Side-chain swaps in a minibinder against a Bacillaceae bacteriocin

The target was a bacteriocin from Bacillaceae, possibly a single domain of it: MKKIFFSVAAATFLALASQQVLAAEPETVSEQEGVSNADVTPFETVDAQSTVWIWSRGITNVTDTRKTAYSNYYHRDRPHRSAAQLGNDRAVSPLGGPGATTYASIRGNKNLPATFYRFTY

The starting design was a 69-residue minibinder: MTLFERFVRELKQEMKKRGLPTSILKASGDGDEADIMQTMAETVALMYPELKEYVKELLKRYQRERAAQ

Modelled complex:
């Protein structure tokens, strides 16, 4: 039985700014997830700030060799995206407008590390 | 009508019956229907806590139906 980790990471990455452009810091959030077993328990891999944004991500559809990483992101007020990565392969959602949920998922080798992102603009 | 389509329709109907907006179900992008149903249930439960027990039972029913096909 594997532990399921819920994490909210407001990981602050080094701002990417050019000296020729007034500083604009992209907001990038990185989440690290523990390895879940074959089951994903609903309501355990979702984070929210009140009803402003809701981020659901995790691992699903696990077989002996494959798994799917998903990252789904709702934001009430701002344009946004989500992304899920397995190893070096990444799926990035289309841009979502305020009030929509973006969906991104990627399927691959079950032993690859998964990384989940949300982006608010 | 697919299982996913029934899930979405049934959820929308209950939200409408309770006088709640369904706009939170707007979507951008594609995914596996199982994780989308789960995300919809989680999102509705957080946005409208009065629906939490309803949507948890709805999701559980549809996950059982999906596993049985």
């Amino acid at each position: 039985m594997k532990k399921i980790f819920f994490s909210v990471a407001a990981a602050t990455f080094l701002a990417l700014a050019s000296q020729q452009v007034l500083a604009a810091e992209p907001e990038t959030v990185s989440e690290q997830e523990g390895v879940s077993n074959a089951d994903v328990t609903p309501f355990e891999t979702v984070d929210a700030q009140s009803t402003v944004w809701i981020w659901s991500r995790g691992i699903t559809n696990v077989t002996d060799t494959r798994k799917t990483a998903y990252s789904n992101y709702y934001h009430r007020d701002r344009p946004h995206r989500s992304a899920a990565q397995l190893g070096n392969d990444r799926a990035v959602s289309p841009l979502g407008g305020p009030g929509a949920t973006t969906y991104a998922s990627i399927r691959g080798n079950k032993n690859l590390p998964a990384t989940f992102y949300r982006f608010t603009y | 009508m697919t299982l996913f389509e029934r899930f979405v329709r049934e959820l929308k109907q209950e939200m409408k019956k309770r006088g709640l907006p369904t706009s939170i179900l707007k979507a951008s992008g594609d995914g596996d229907e199982a994780d989308i149903m789960q995300t919809m249930a989680e999102t509705v439960a957080l946005m409208y806590p009065e629906l939490k027990e309803y949507v948890k039972e709805l999701l559980k029913r549809y996950q059982r139906e999906r596993a049985a096909q």

All structures and binding outcomes here were predicted by computation, with no laboratory measurement behind them.

The first mutant swapped G to V at position 29, in the binder's strand, where the glycine only grazed target P94 and Y103. The result was a predicted loss against the starting design, which remained the baseline. The mutant could not be placed reliably on the target, so no contacts were available to explain why.

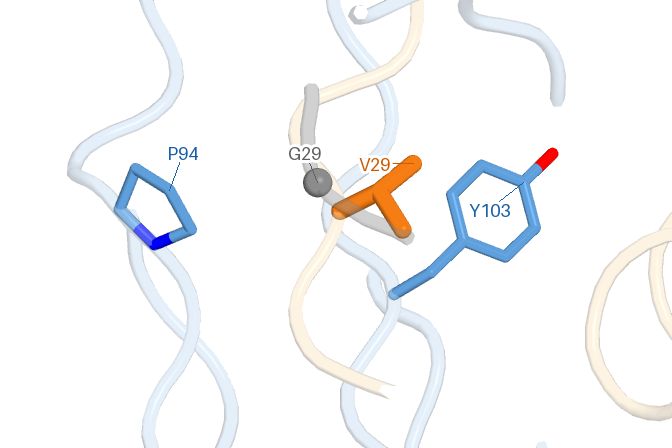
G to V at position 29 beside target P94 and Y103, with the old side chain gray, the new one orange and target residues blue. In every panel, a dashed line is a polar contact in that particular model; only those that persist from model to model count as bonds in the text.

Two swaps in the binder's second helix came next, Q to Y at position 38 and A to F at position 41. The glutamine had rested on target P42 and hydrogen-bonded to target Y70, while the alanine just reached target F43. Together they brought a large predicted loss. The binding arrangement became uncertain, perhaps because two added rings crowded this face of the helix.

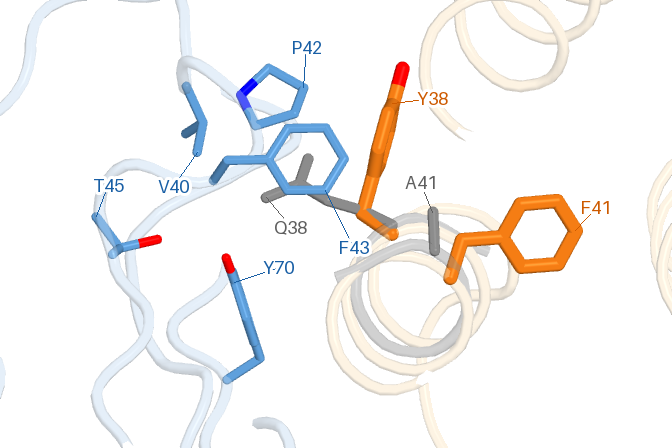
Q to Y at position 38 and A to F at position 41, overlaid on the baseline pose near target P42, F43 and Y70.

In the same helix, D to L at position 35 was paired with T to L at position 43. The old residues lay against target Y70 and I54, respectively. Predicted binding was essentially unchanged, and the swaps were not kept. Binder L35 touched target T60 and Y70, and binder L43 touched target I54, Y74 and T101. Both leucines apparently fitted, but their wider nonpolar contact brought no net benefit.

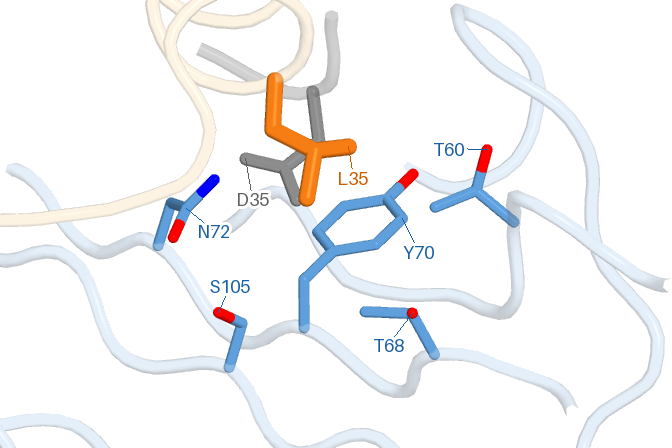
D to L at position 35 among target T60, T68, Y70 and N72.

Another mutant combined K to Y at position 26 with L to M at position 46. The lysine, in a binder loop, sat against target A100 and shared a backbone hydrogen bond with target T101. The leucine, in the second helix, met target V46 and I54. A predicted loss followed. There was no dependable model of the complex, and this pair alone could not show which swap was responsible.

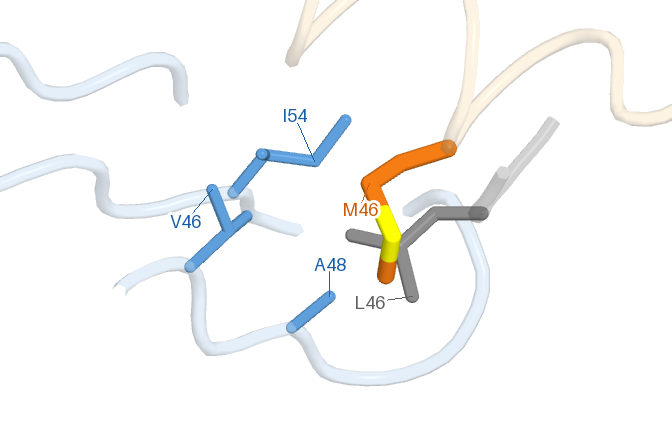
L to M at position 46 near target V46, A48 and I54.

D to V at position 30 replaced a strand residue that had only brushed target Y103, A104 and S105. This came out as a predicted loss, and the baseline stood. The binder had no well-defined position on the target, leaving the cause open.

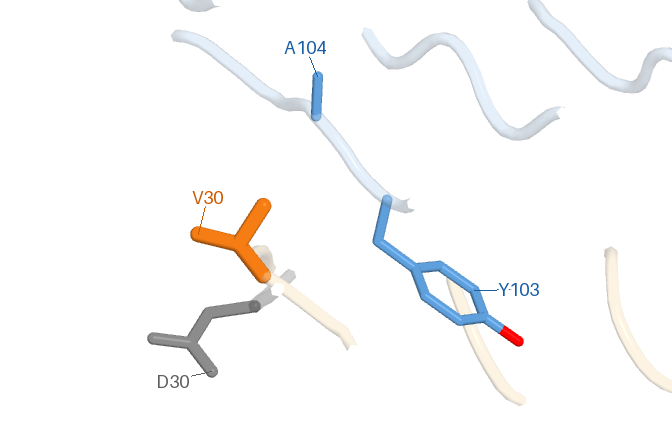
D to V at position 30, overlaid on the baseline pose beside target Y103 and A104.

K to Y at position 26 was then made alone, again replacing the lysine that contacted target A100 and T101. The predicted loss was large, and no trustworthy pose emerged. The loop may have accommodated a flexible, charged side chain better than a ring. The tyrosine could therefore account for the earlier paired loss, which the methionine at binder position 46 may even have softened.

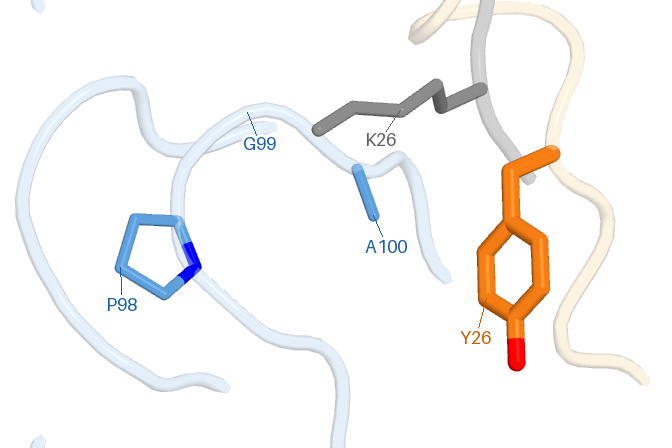
K to Y at position 26 beside target P98, G99 and A100.

I to Y at position 24 was tried with T to W at position 39. The loop isoleucine had leaned on target Y74. The helix threonine had hydrogen-bonded to target S56 and N72 and nestled against target Y103. The pair produced a large predicted loss, with the complex left unresolved. Tryptophan plausibly overfilled a small polar site, although its effect was not separated from the tyrosine's.

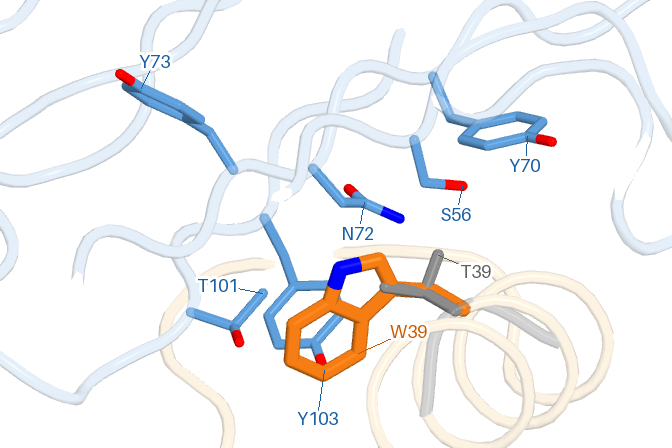
T to W at position 39, overlaid on the baseline pose among target S56, Y70, N72 and Y103.

The next mutant carried S to Q at position 28 and D to W at position 35. Binder S28 had paired its backbone with target T101 and Y103, touched target T102 and hydrogen-bonded to the backbone of target L95. Binder D35 had rested on target Y70. Predicted binding suffered a large loss, and no reliable contacts could be assigned. Glutamine may have been too long to replace serine's short-range bond, or tryptophan too bulky where leucine had fitted.

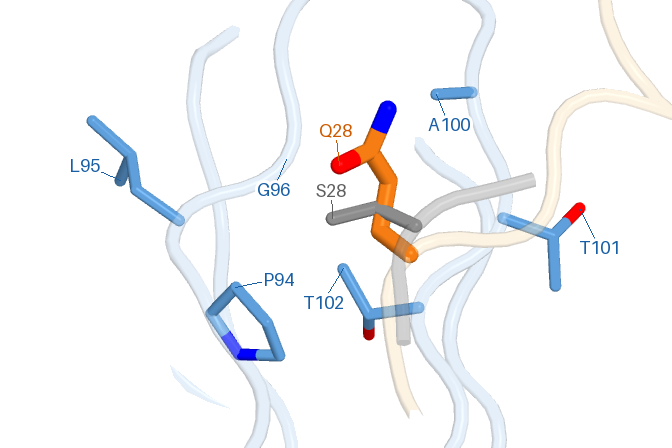
S to Q at position 28 near target P94, L95, T101 and T102.

D to V at position 30 was combined with E to I at position 42. The aspartate had made only glancing contact with target residues 103 to 105. The glutamate, in the second helix, had lain against target F43 and V46, with hydrogen bonds to target S56 and the F43 backbone. This gave a predicted gain, and both swaps entered the baseline.

The binder shifted on the target. Its V30 now sat against target A91, V92 and A104 and formed backbone hydrogen bonds with target Y103 and S105, while its I42 touched target E44. Binder I24 left target Y74 and bonded to target T101, and binder D35 bonded to target N61. Binder S28 traded its contacts with target L95 and T102 for P94. Valine suits strands and nonpolar surfaces, but it had been unfavorable alone, so replacing the glutamate may have allowed a pose in which it could help. The isoleucine was never tried separately.

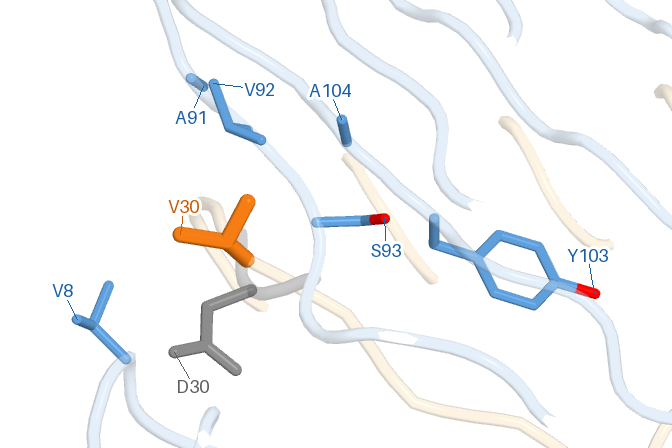
D to V at position 30, with the old binder overlaid on the new pose near target A91, V92, Y103 and A104.

On this baseline, I to M at position 42 altered the residue touching target E44. A large predicted loss resulted, with no convincing placement of the binder. Being nonpolar was evidently not enough here, and the compact, branched shape of isoleucine may have mattered.

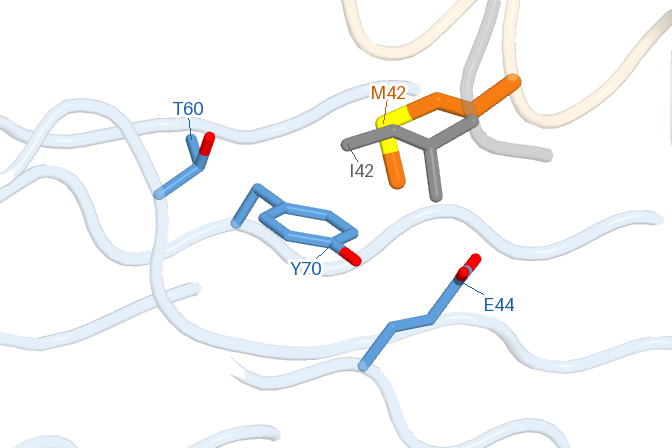
I to M at position 42 near target E44, T60 and Y70.

T to Y at position 39 removed a threonine that now lay against target Y70 and hydrogen-bonded to target N72 through both side chain and backbone. The swap caused a large predicted loss and left the pose in doubt. As with the earlier tryptophan, a big ring probably could not stand in for a small hydroxyl-bearing side chain so close to the target's strands.

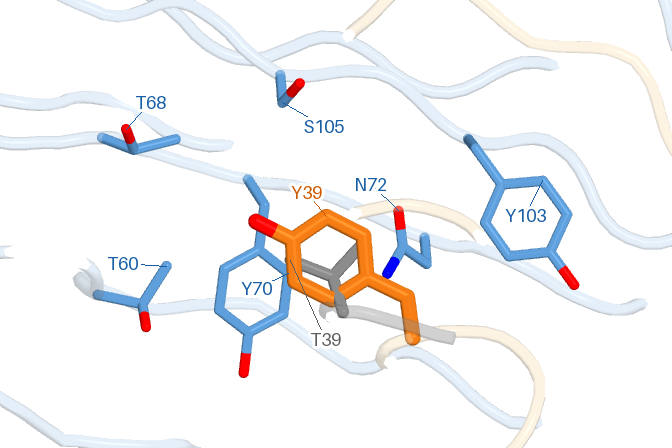
T to Y at position 39 among target T60, Y70, N72 and Y103.

G to E at position 31 changed a loop residue just past the binder's strand, in faint contact with target S105. The outcome was a predicted loss. The glutamate found no lasting partner, the binder moved, and its V30 lost contact with target A91 and V92 along with the backbone bond to target Y103. Glycine's small size or backbone freedom probably helped the neighboring valine settle in.

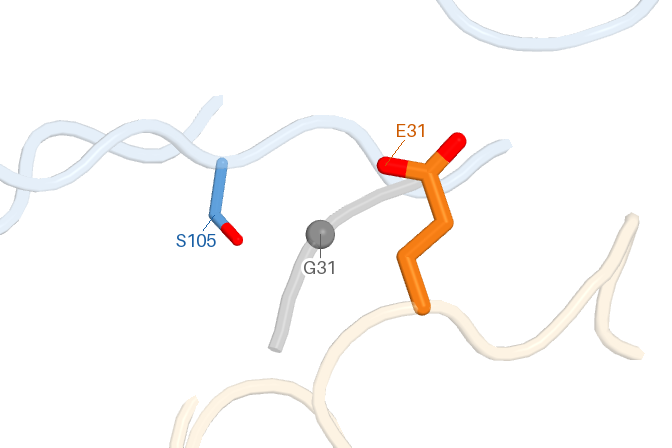
G to E at position 31 beside target S105.

I to P at position 24 came with V to M at position 44. The isoleucine's backbone had hydrogen-bonded to target T101 and Y103, whereas the valine, in the second helix, had no consistent contact with the target. The pair yielded a predicted gain and became the baseline. Binder P24 kept those bonds and rested on target Y74, while binder M44 skimmed target T101 and Y103. Binder S23 gained a bond to the backbone of target G99, though binder S28 lost its backbone pairing with target T101. Proline may have stiffened the loop and methionine may have filled space nearby, but neither swap was isolated.

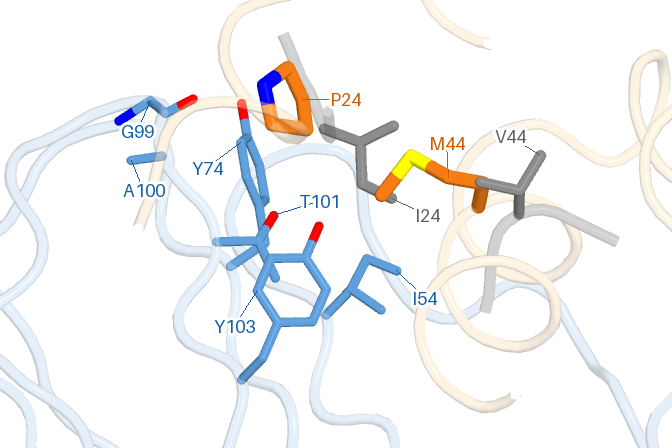
I to P at position 24 and V to M at position 44 near target Y74, G99, T101 and Y103.

V to D at position 30 and I to E at position 42 restored two starting residues. The valine had covered target A91, V92 and A104, and the isoleucine by now lay on target P42 and F43. The reversal was a large predicted loss. Binder D30 kept the strand pairing and bonded to the backbone of target V92, but no longer rested on target A104. Binder E42 only grazed target T60 and Y70, and binder T43 lost its bond to target S56. The likely cost was placing charges where nonpolar side chains had fitted, though each swap's share was unknown.

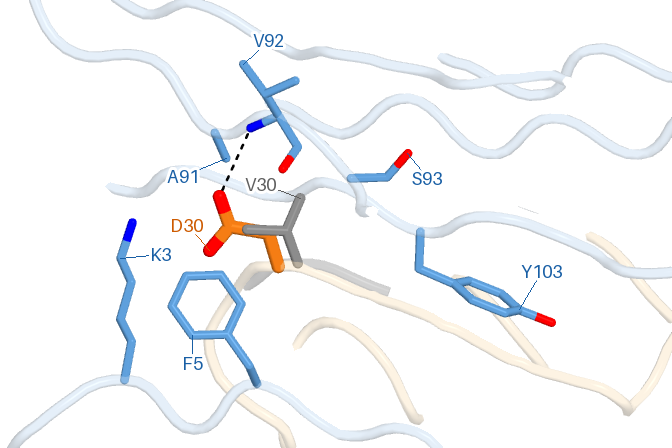
V to D at position 30, with the old binder overlaid on the new pose near target A91, V92, S93 and Y103.

Farther along the second helix, L to V at position 46 was paired with M to Y at position 47. The leucine had touched target V46, I54 and S56, and the methionine target I54 and Y74. This mutant showed a large predicted loss. The shorter valine reached only target V46, while the tyrosine kept methionine's contacts and added a hydrogen bond to target T101. Reduced packing and valine's poorer fit to helices may have outweighed that bond, though the tyrosine could also have contributed.

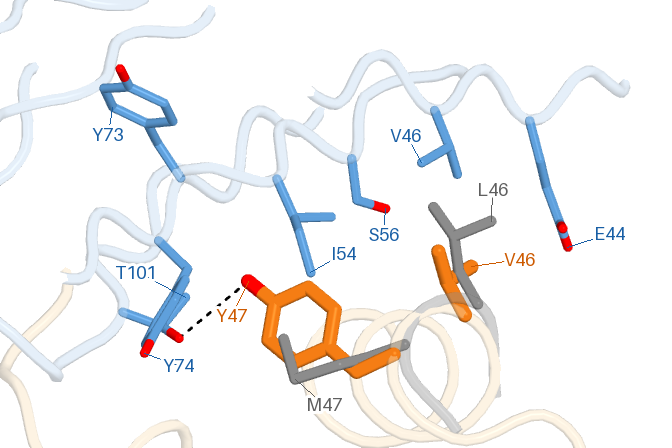
L to V at position 46 and M to Y at position 47, with the old binder overlaid on the new pose near target V46, I54, Y74 and T101.

G to V at position 29 was made on the current baseline, where the glycine still scarcely met target P94 and Y103. It gave a predicted gain and was carried forward. The valine settled against target Y103. Next to it, binder S28 regained its backbone pairing with target T101 and its contact with target T102, and bonded to the backbone of target P94. The same swap had been a predicted loss in the starting design, so the intervening swaps had probably positioned the strand to make use of a valine.

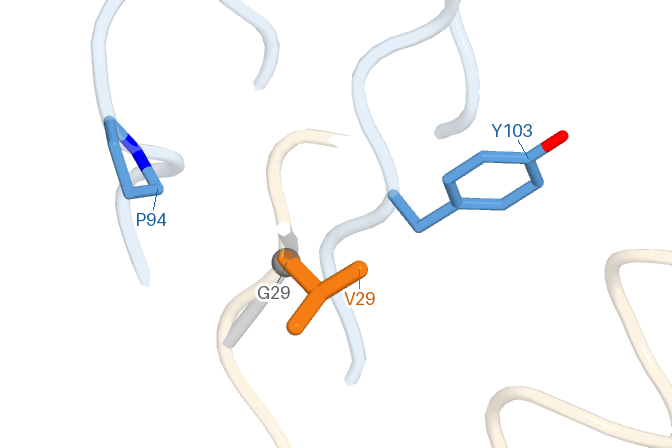
G to V at position 29 beside target P94 and Y103.

M to Y at position 44 replaced the methionine lying lightly against target T101 and Y103. The prediction was a large loss, so methionine stayed. The tyrosine hydrogen-bonded to target Y103, but the pose shifted. Although binder I42 picked up target E44, binder S23 lost its bond to target G99 and binder P24 its bond to target Y103. The rigid ring seemed to gain its own contact at the loop's expense.

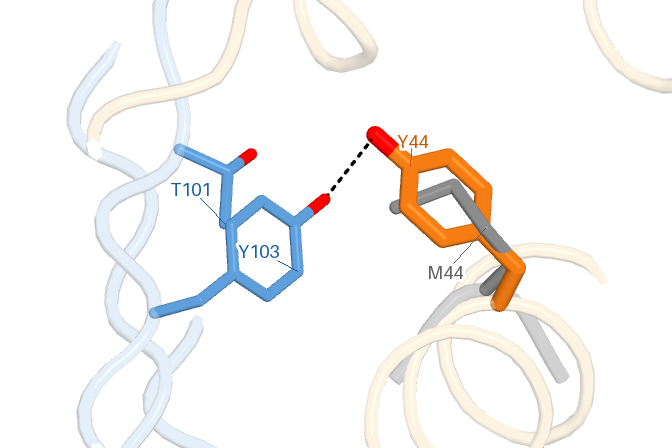
M to Y at position 44 beside target T101 and Y103.

The best design overall carried I to P at position 24, G to V at position 29, D to V at position 30, E to I at position 42 and V to M at position 44. It represented a large predicted gain over the start, with a confidently modelled interface.

Its sequence was: MTLFERFVRELKQEMKKRGLPTSPLKASVVGDEADIMQTMAITMALMYPELKEYVKELLKRYQRERAAQ

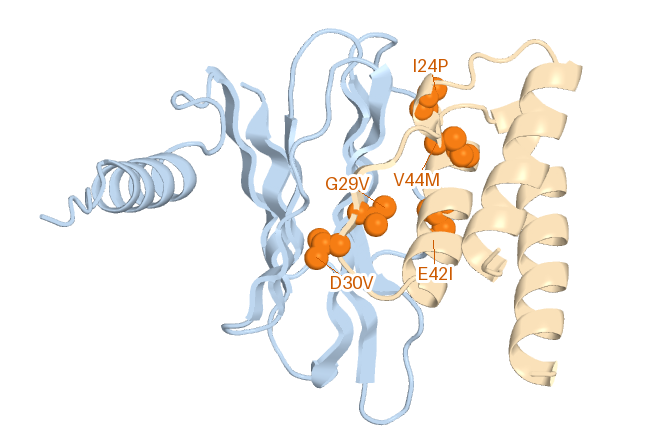
The final complex, with the target pale blue, the binder pale orange and the side chains that differ from the start as orange spheres.

The predictions favored a binder whose backbone paired with the target strand from T101 to S105. Along that stretch, they favored a small serine at binder position 28, valine at 29 against target Y103, and valine at 30 over target A91, V92 and A104. The flanking binder loops did best with lysine at 26, glycine at 31 and proline at 24, the last introduced together with a flexible methionine at 44.

The binder's second helix carried most of the remaining interface. There the predictions favored a small, polar threonine at 39 for target N72, a branched isoleucine at 42 against target P42, F43 and Y70, and nonpolar leucine and methionine at 46 and 47 over target I54. Binder D35 and T43 supplied hydrogen bonds, although leucines had been tolerated there in the starting design.

The predictions argued against restoring the acidic pair at binder positions 30 and 42, and against adding aromatic residues: every mutant with a new aromatic ring was a predicted loss, even when the ring made a hydrogen bond. They also favored revisiting rejected swaps, since both strand valines were unfavorable alone in the starting design yet belonged to the best one.